The target is a nuclear transport factor 2 family protein from Alphaproteobacteria.

Target sequence: MVDRITEAVAVAQVATAYTVATRNRDVAGLKQLFHENAVMSGYLGPDLMVGGPEPFYDHLSANEVSPDYQSALLSVEVTGMTACARVAESNLFGMSFVNDFHFVKTKDGWLITSKLFHADPPEGQS

Starting nanobody, numbered sequentially along the chain: QVQLVESGGGSVQAGGSLRLSCAASGSTLSDYFVGWFRQAPGKEREGVAALFSEFGFTYYADSVKGRFTVSLDNAKNTVYLQMNSLKPEDTALYYCAAIKPLKKNRRKGGQITYWGQGTQVTVSA

The two are predicted to dock like this:
């Protein structure tokens, strides 16, 4: 029986692999972390985004990621064959994000099934 | 090649405290998930706590949450497990482990784990 710490580390490995792939604009790597039917939801400014991850992949392929990009893995919770993680990102496309991920454990490992994100513009003069 | 050496084990009465150390050579621990595991006689090894300092990650087993704290001293390349309010059920051989981060290719799956030889913790009633 695999213990909860081992599963939490496995989930954290996927969540941090997501941030490494994002930093490096590695769309192929990102696709391996997401379930084929995964969804992403959130607002970019006034625009509600709900659907698959392709718009994110396209944007990442078309835009550079700042060398100041940083991320933090704020939390991981594992419940049986499911998990969630919260990831903060800064200096991504001029914005900061808080992402809530859901995962399912499959025979091929933990896969991301959804990302719910909140985007803030950089703090400064407005 | 990562080599891990645990120390700080010993005997203590229930309610006491111990601090375990895991010193590493051959690699920088801040680049790894670092975990503490324990094994009591006749039981399976179980995870106690984990840390990945670069990403601010810590995680604790429910049985130790609030009593144990994991931390990393980068300058000494040493991870610690501070154990407070110890109970007899905490008696076990405690191991440190370094677990490689998953690169961009998750299909290579299995994490390379480096283990120390363990340090004994005995908590008497």
């Amino acid at each position: 029986m695999v213990d909860r710490i081992t599963e939490a580390v496995a989930v954290a490995q996927v969540a941090t692999a997501y941030t490494v792939a994002t930093r490096n604009r590695d769309v192929a790597g990102l696709k391996q972390l997401f379930h084929e039917n995964a969804v992403m939801s959130g607002y970019l400014g006034p625009d509600l985004m709900v659907g698959g991850p392709e718009p994110f992949y396209d944007h990442l392929s078309a835009n550079e990621v700042s060398p100041d990009y940083q991320s933090a893995l704020l939390s991981v919770e594992v419940t049986g064959m499911t998990a969630c993680a919260r990831v903060a990102e800064s200096n991504l496309f001029g914005m900061s994000f808080v992402n809530d991920f859901h995962f399912v454990k499959t025979k091929d490992g933990w896969l991301i099934t959804s990302k719910l994100f909140h985007a803030d513009p950089p703090e400064g003069q407005s | 090649q990562v080599q891990l050496v645990e120390s700080g084990g010993g005997s203590v009465q229930a309610g006491g405290s111990l601090r375990l150390s895991c010193a590493a050579s051959g690699s920088t621990l801040s680049d790894y998930f670092v975990g503490w595991f324990r094994q009591a006689p006749g039981k399976e090894r179980e995870g106690v706590a984990a840390l990945f300092s670069e990403f601010g990650f810590t995680y604790y087993a429910d049985s130790v949450k609030g009593r144990f704290t994991v931390s990393l001293d980068n300058a000494k390349n040493t991870v610690y497990l501070q154990m407070n309010s110890l109970k007899p059920e905490d008696t076990a051989l405690y191991y440190c482990a370094a677990i490689k981060p998953l690169k961009k290719n998750r299909r290579k799956g299995g994490q390379i784990t480096y283990w120390g030889q363990g340090t004994q913790v005995t908590v008497s009633a």

Every structure and binding outcome here is a computed prediction, and none is measured.

## F52L

We begin in the binder's CDR2 with F52L, where Phe52 grazes the target's Thr16. The mutant's predicted grip loosens, so the starting design remains our reference. Leucine grazes Thr16 too, but the binder's CDR3 contacts change, and Lys100 loses its backbone hydrogen bond to target Gln13. Perhaps the ring supports the neighboring loop.

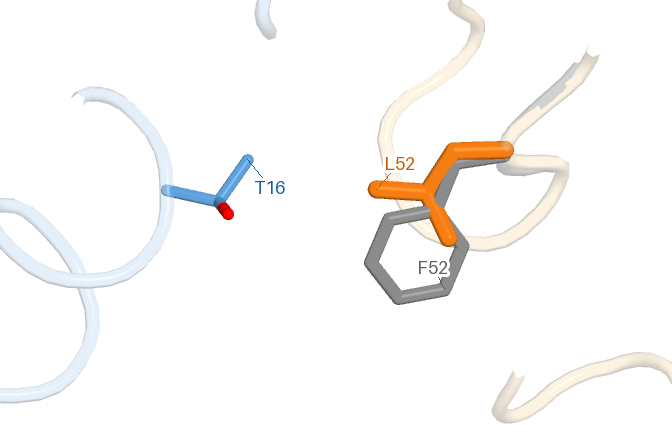
F52L beside target Thr16, with the old side chain gray, the new one orange and target residues blue. Throughout, dashed lines are the polar contacts of just the one model drawn; only those that persist from model to model count as bonds in the text.

## F52L and R107L

Now F52L comes with R107L in CDR3, where Arg107 brushes the target's Gln32. Of the two designs, the better predicted binder is the reference. Leu107 settles against target Gln32 and Leu33, but this nonpolar contact apparently cannot rescue a design carrying F52L.

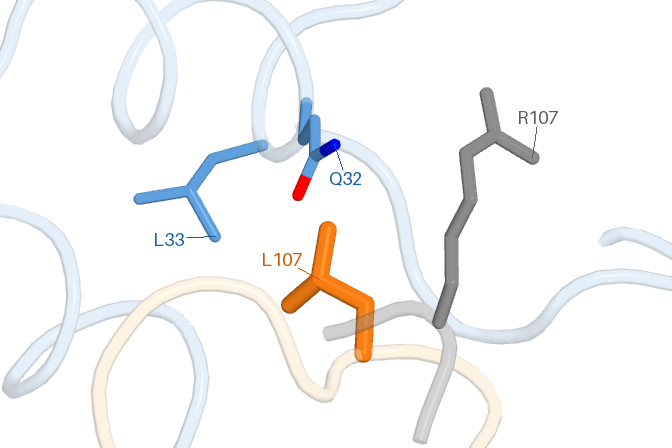
R107L with target Gln32 and Leu33.

## F55I and L102S

The binder's Phe55 rests on target Thr16 and shares a backbone hydrogen bond with Leu73, while its Leu102 lies against target Gln13 and Val14. Together, F55I and L102S hurt predicted binding. Ile55 keeps the hydrogen bond but trades Thr16 for Ala72 and Leu73, and Ser102 only skims the target. Both mutations shrink a hydrophobic side chain, and either could be responsible.

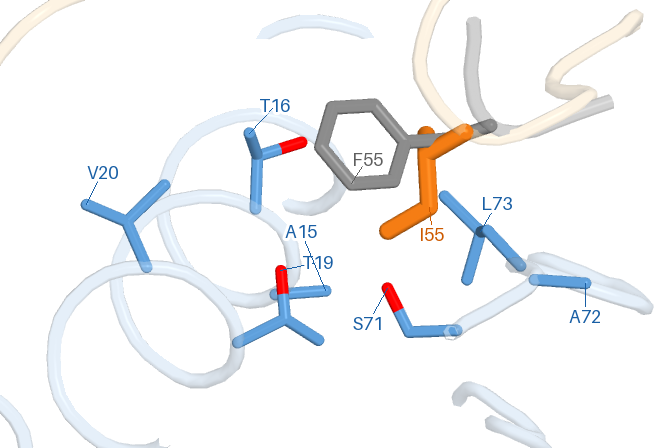
F55I with target residues including Thr16, Ala72 and Leu73.

## G56F and L102I

G56F enlarges a CDR2 glycine that brushes target Leu73, and L102I reshapes the leucine on target Gln13 and Val14. Versus the reference, this mutant is predicted to be the weaker binder. Phe56 reaches target Ala72, but Ile102 has no lasting contact, and the binder's Lys100 loses its bond to Gln13. The added ring may not repay that disturbance.

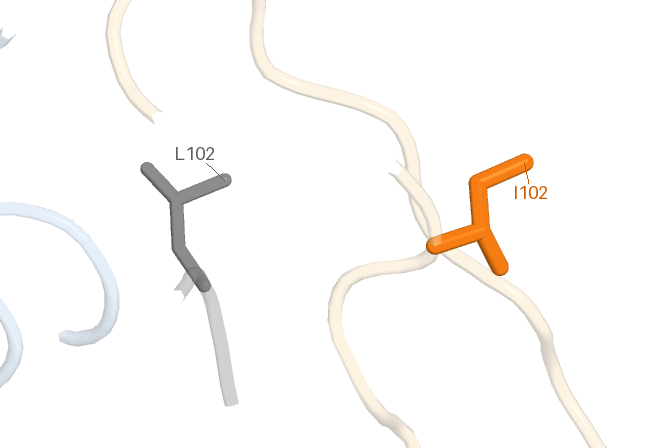
L102I, with the old binder overlaid on the new pose and no target residue near enough to draw.

## G109F

Next is G109F, at a CDR3 glycine with no consistent target contact. The prediction is reduced binding. The ring finds target Val14, Ala17 and Leu33, yet the binder loses both Leu102's packing and the bond from Lys100 to Gln13. A bulky residue seems to win its own contacts by displacing its neighbors.

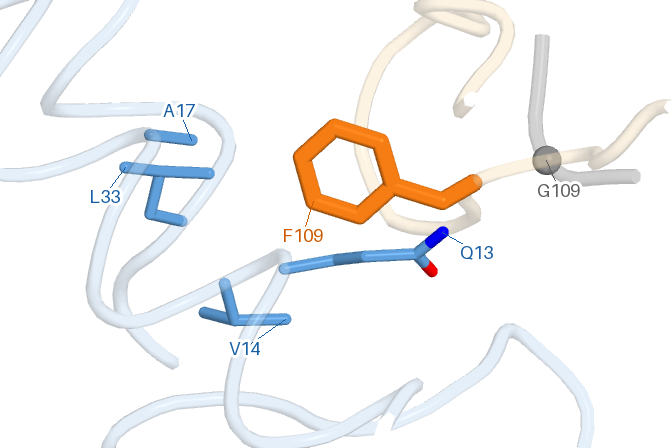
G109F with target Gln13, Val14, Ala17 and Leu33.

## F33L

F33L changes the CDR1 ring that covers Val9, Ala12 and Gln13 on a target helix. The modeled grip loosens sharply. The model cannot place this mutant reliably, so there are no new contacts to interpret. Leucine may fill this central space poorly.

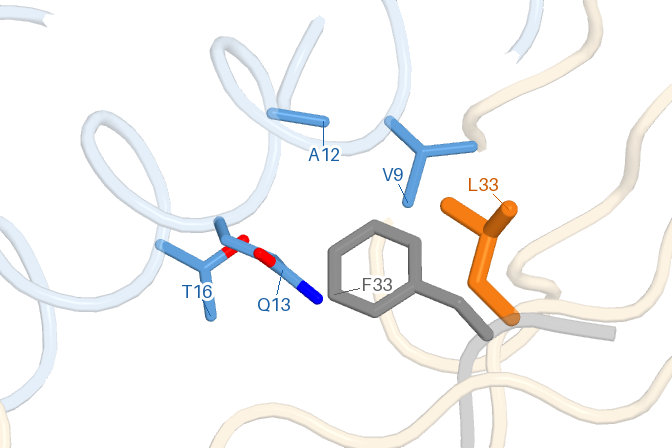
F33L with target Val9, Ala12, Gln13 and Thr16.

## F55D, F57L and Q111R

F55D replaces the ring on target Thr16, F57L the ring on Ala12, Leu73 and Val76, and Q111R a CDR3 glutamine hydrogen-bonded to Gln13. Between reference and mutant, the prediction favors the reference. Asp55 hydrogen-bonds to the backbone of target Leu73, and Leu57 lies along Leu73 through Val76, but both leave the helix. Arg111 touches Gln13 without the hydrogen bond. Lost aromatic coverage is a plausible cause, though we cannot separate the three mutations.

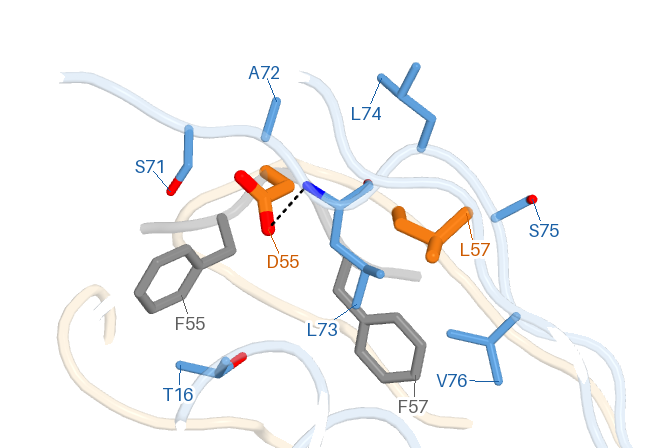
F57L and F55D with target Thr16 and Ser71 through Val76.

## I99V, K103P and R107K

All three mutations lie in CDR3. I99V trims a side chain on target Val9, K103P replaces a lysine with no stable contact, and R107K changes the arginine brushing target Gln32. The combination helps predicted binding and becomes the reference. Val99 stays on Val9, Pro103 grazes Gln13, and the binder's Lys107 meets the target's own Lys107 and Asp108. Proline may steady the loop while lysine finds an acidic partner, but this mutant alone cannot assign credit.

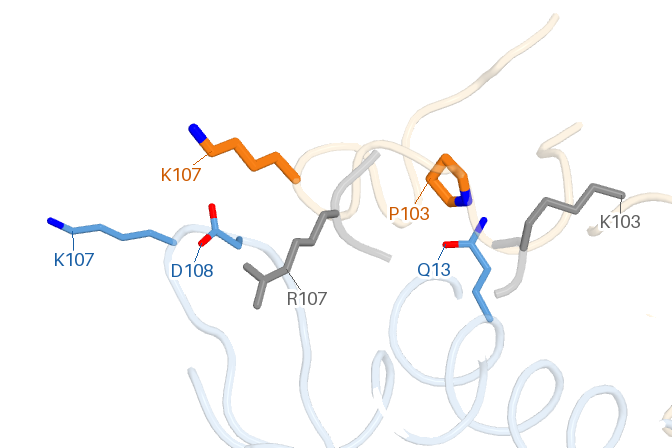
R107K and K103P with target Gln13, Lys107 and Asp108, the old binder overlaid on the new pose.

## F33L and G109L

On this background, F33L again replaces the ring over target Val9, Ala12 and Gln13, and G109L enlarges a glycine now skimming Ala10 and Gln13. Against the reference, we expect a weaker binder. Leu33 gives up Ala12, Leu109 makes only glancing contacts, and the binder's Lys107 leaves the target loop. Either mutation could contribute, since both positions have fared poorly before.

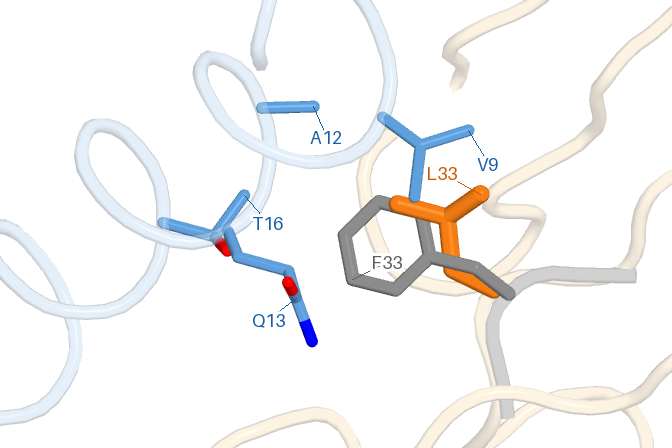
F33L with target Val9, Ala12, Gln13 and Thr16.

## F52L and G110D

Here F52L, at the light contact with target Thr16, joins G110D, at a CDR3 glycine whose backbone hydrogen-bonds to target Gln13. The computed verdict is reduced binding. Asp110 holds no contact, and the binder's Val99 and Lys107 lose theirs, although its Lys104 gains a salt bridge to target Asp26. Glycine may permit a backbone shape that aspartate resists, but F52L is also suspect.

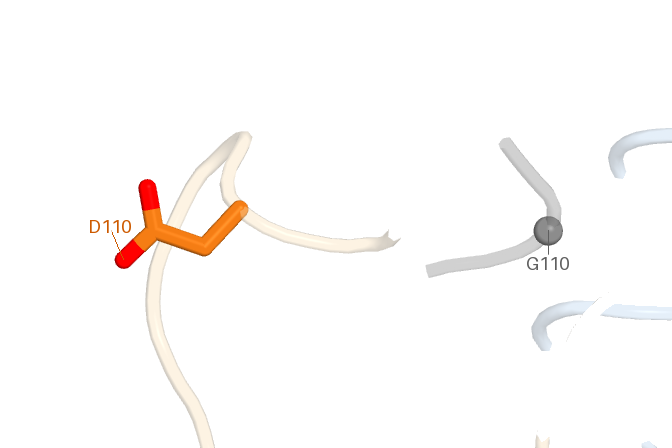
G110D, with the old binder overlaid on the new pose and no target residue near enough to draw.

## K107R

K107R restores arginine where the binder's lysine touches target Lys107 and Asp108. The predicted grip slackens. Arginine makes no persistent contact, despite carrying the same charge. This isolates one of the earlier three mutations and suggests that lysine's slimmer tip suits this target loop.

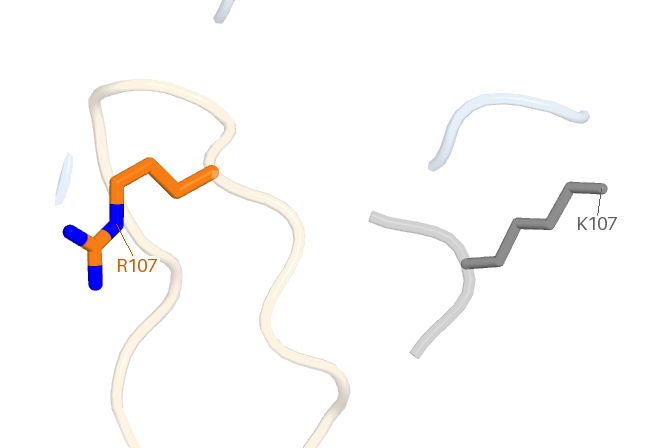
K107R, with the old binder overlaid on the new pose and no target residue near enough to draw.

## V99T

V99T swaps a methyl for a hydroxyl on the binder residue touching target Val9. Of the pair, the mutant is the better predicted binder, and it becomes the reference. Thr99 only brushes Val9 and Gln13, while the binder's Phe55 gains target Ala15, Thr19 and Ser71. A couple of CDR3 contacts fall away, so the benefit may come from a reseating that favors CDR2.

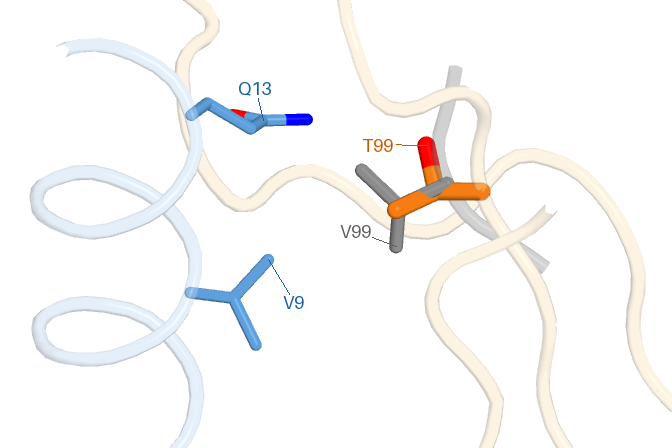
V99T with target Val9 and Gln13.

## F33I and K100P

F33I replaces the ring on target Val9, Ala12 and Gln13, and K100P changes a CDR3 lysine whose backbone bonds to Gln13. These mutations help predicted binding, and both are carried forward. Pro100 keeps the hydrogen bond and may stiffen the loop around it. Ile33 touches Val9 and Gln13, just as leucine did in a weaker mutant, so the contacts do not explain the gain. Neither mutation is tested alone.

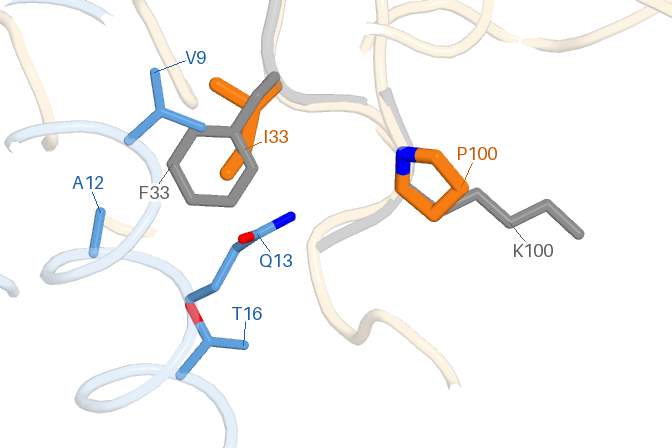
F33I and K100P with target Val9, Ala12, Gln13 and Thr16.

## F57I

F57I alters the CDR2 ring that now spans target Ala8, Val9 and Ala12 on the helix and Leu73 and Val76 on the strand. Compared with the reference, the mutant probably binds more weakly in the model. Ile57 reaches only target Leu74. The binder's Phe52 picks up the vacated helix contacts, but its Phe55 loses Ala15 and Thr16. Like leucine earlier, isoleucine seems too small to bridge helix and strand.

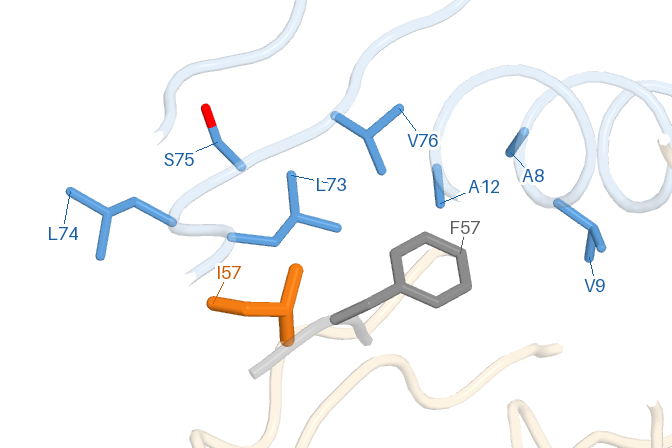
F57I with target Ala8, Val9, Ala12 and Leu73 through Val76.

## E54L, P101L and G109A

E54L changes a CDR2 glutamate grazing target Ser71. In CDR3, P101L changes a proline grazing Gln13 and Thr16, and G109A a glycine grazing Ala10 and Gln13. The prediction is greatly reduced binding. Ala109 contacts target Ala10, Leu101 stays marginal, and Leu54 makes no regular contact. The binder's Ile33 loses Gln13, and its Phe55 loses Ala15 and Thr16. Altered loop shapes may unseat these central residues, though no single mutation can be blamed.

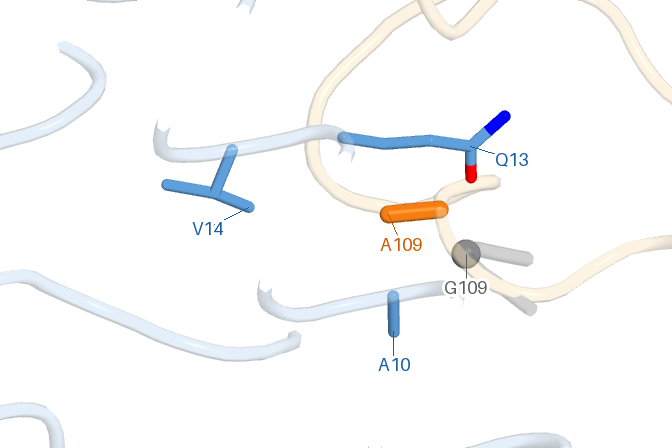
G109A with target Ala10, Gln13 and Val14.

## What the target wants

The best design carries F33I, I99T, K100P, K103P and R107K. It is predicted to bind far better than the start, with a confidently modeled interface.

Final sequence: QVQLVESGGGSVQAGGSLRLSCAASGSTLSDYIVGWFRQAPGKEREGVAALFSEFGFTYYADSVKGRFTVSLDNAKNTVYLQMNSLKPEDTALYYCAATPPLPKNRKKGGQITYWGQGTQVTVSA

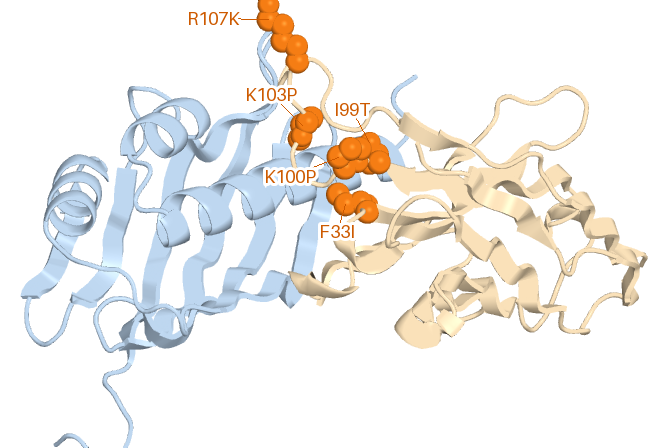
The final complex, with the target pale blue, the binder pale orange and side chains changed from the start as orange spheres.

The predictions favor aromatic rings at binder positions 55 and 57, bridging the target's helix and the strand around Leu73, with a backbone hydrogen bond from Phe55 to Leu73. Nearby, the binder's Tyr59 covers target Arg4, Ile5, Ala8 and Val76, and its Asp62 forms a salt bridge with Arg4.

Around target Gln13, they favor backbone hydrogen bonds from the binder's Pro100 and Gly110, with hydrophobic packing from Ile33 and Pro103, although Ile33 and both prolines arrive only in combinations. Binder Leu102 covers the helix farther along. Threonine beats valine at binder position 99, and lysine beats arginine at 107, where it ends in a salt bridge with target Asp108.

They disfavor leucine at binder positions 33 and 52, smaller side chains at 57, and bulk at 109, where glycine is never bettered. Above all, they warn against gaining a contact at the edge while giving up the hold on Gln13 or the bridge between helix and strand.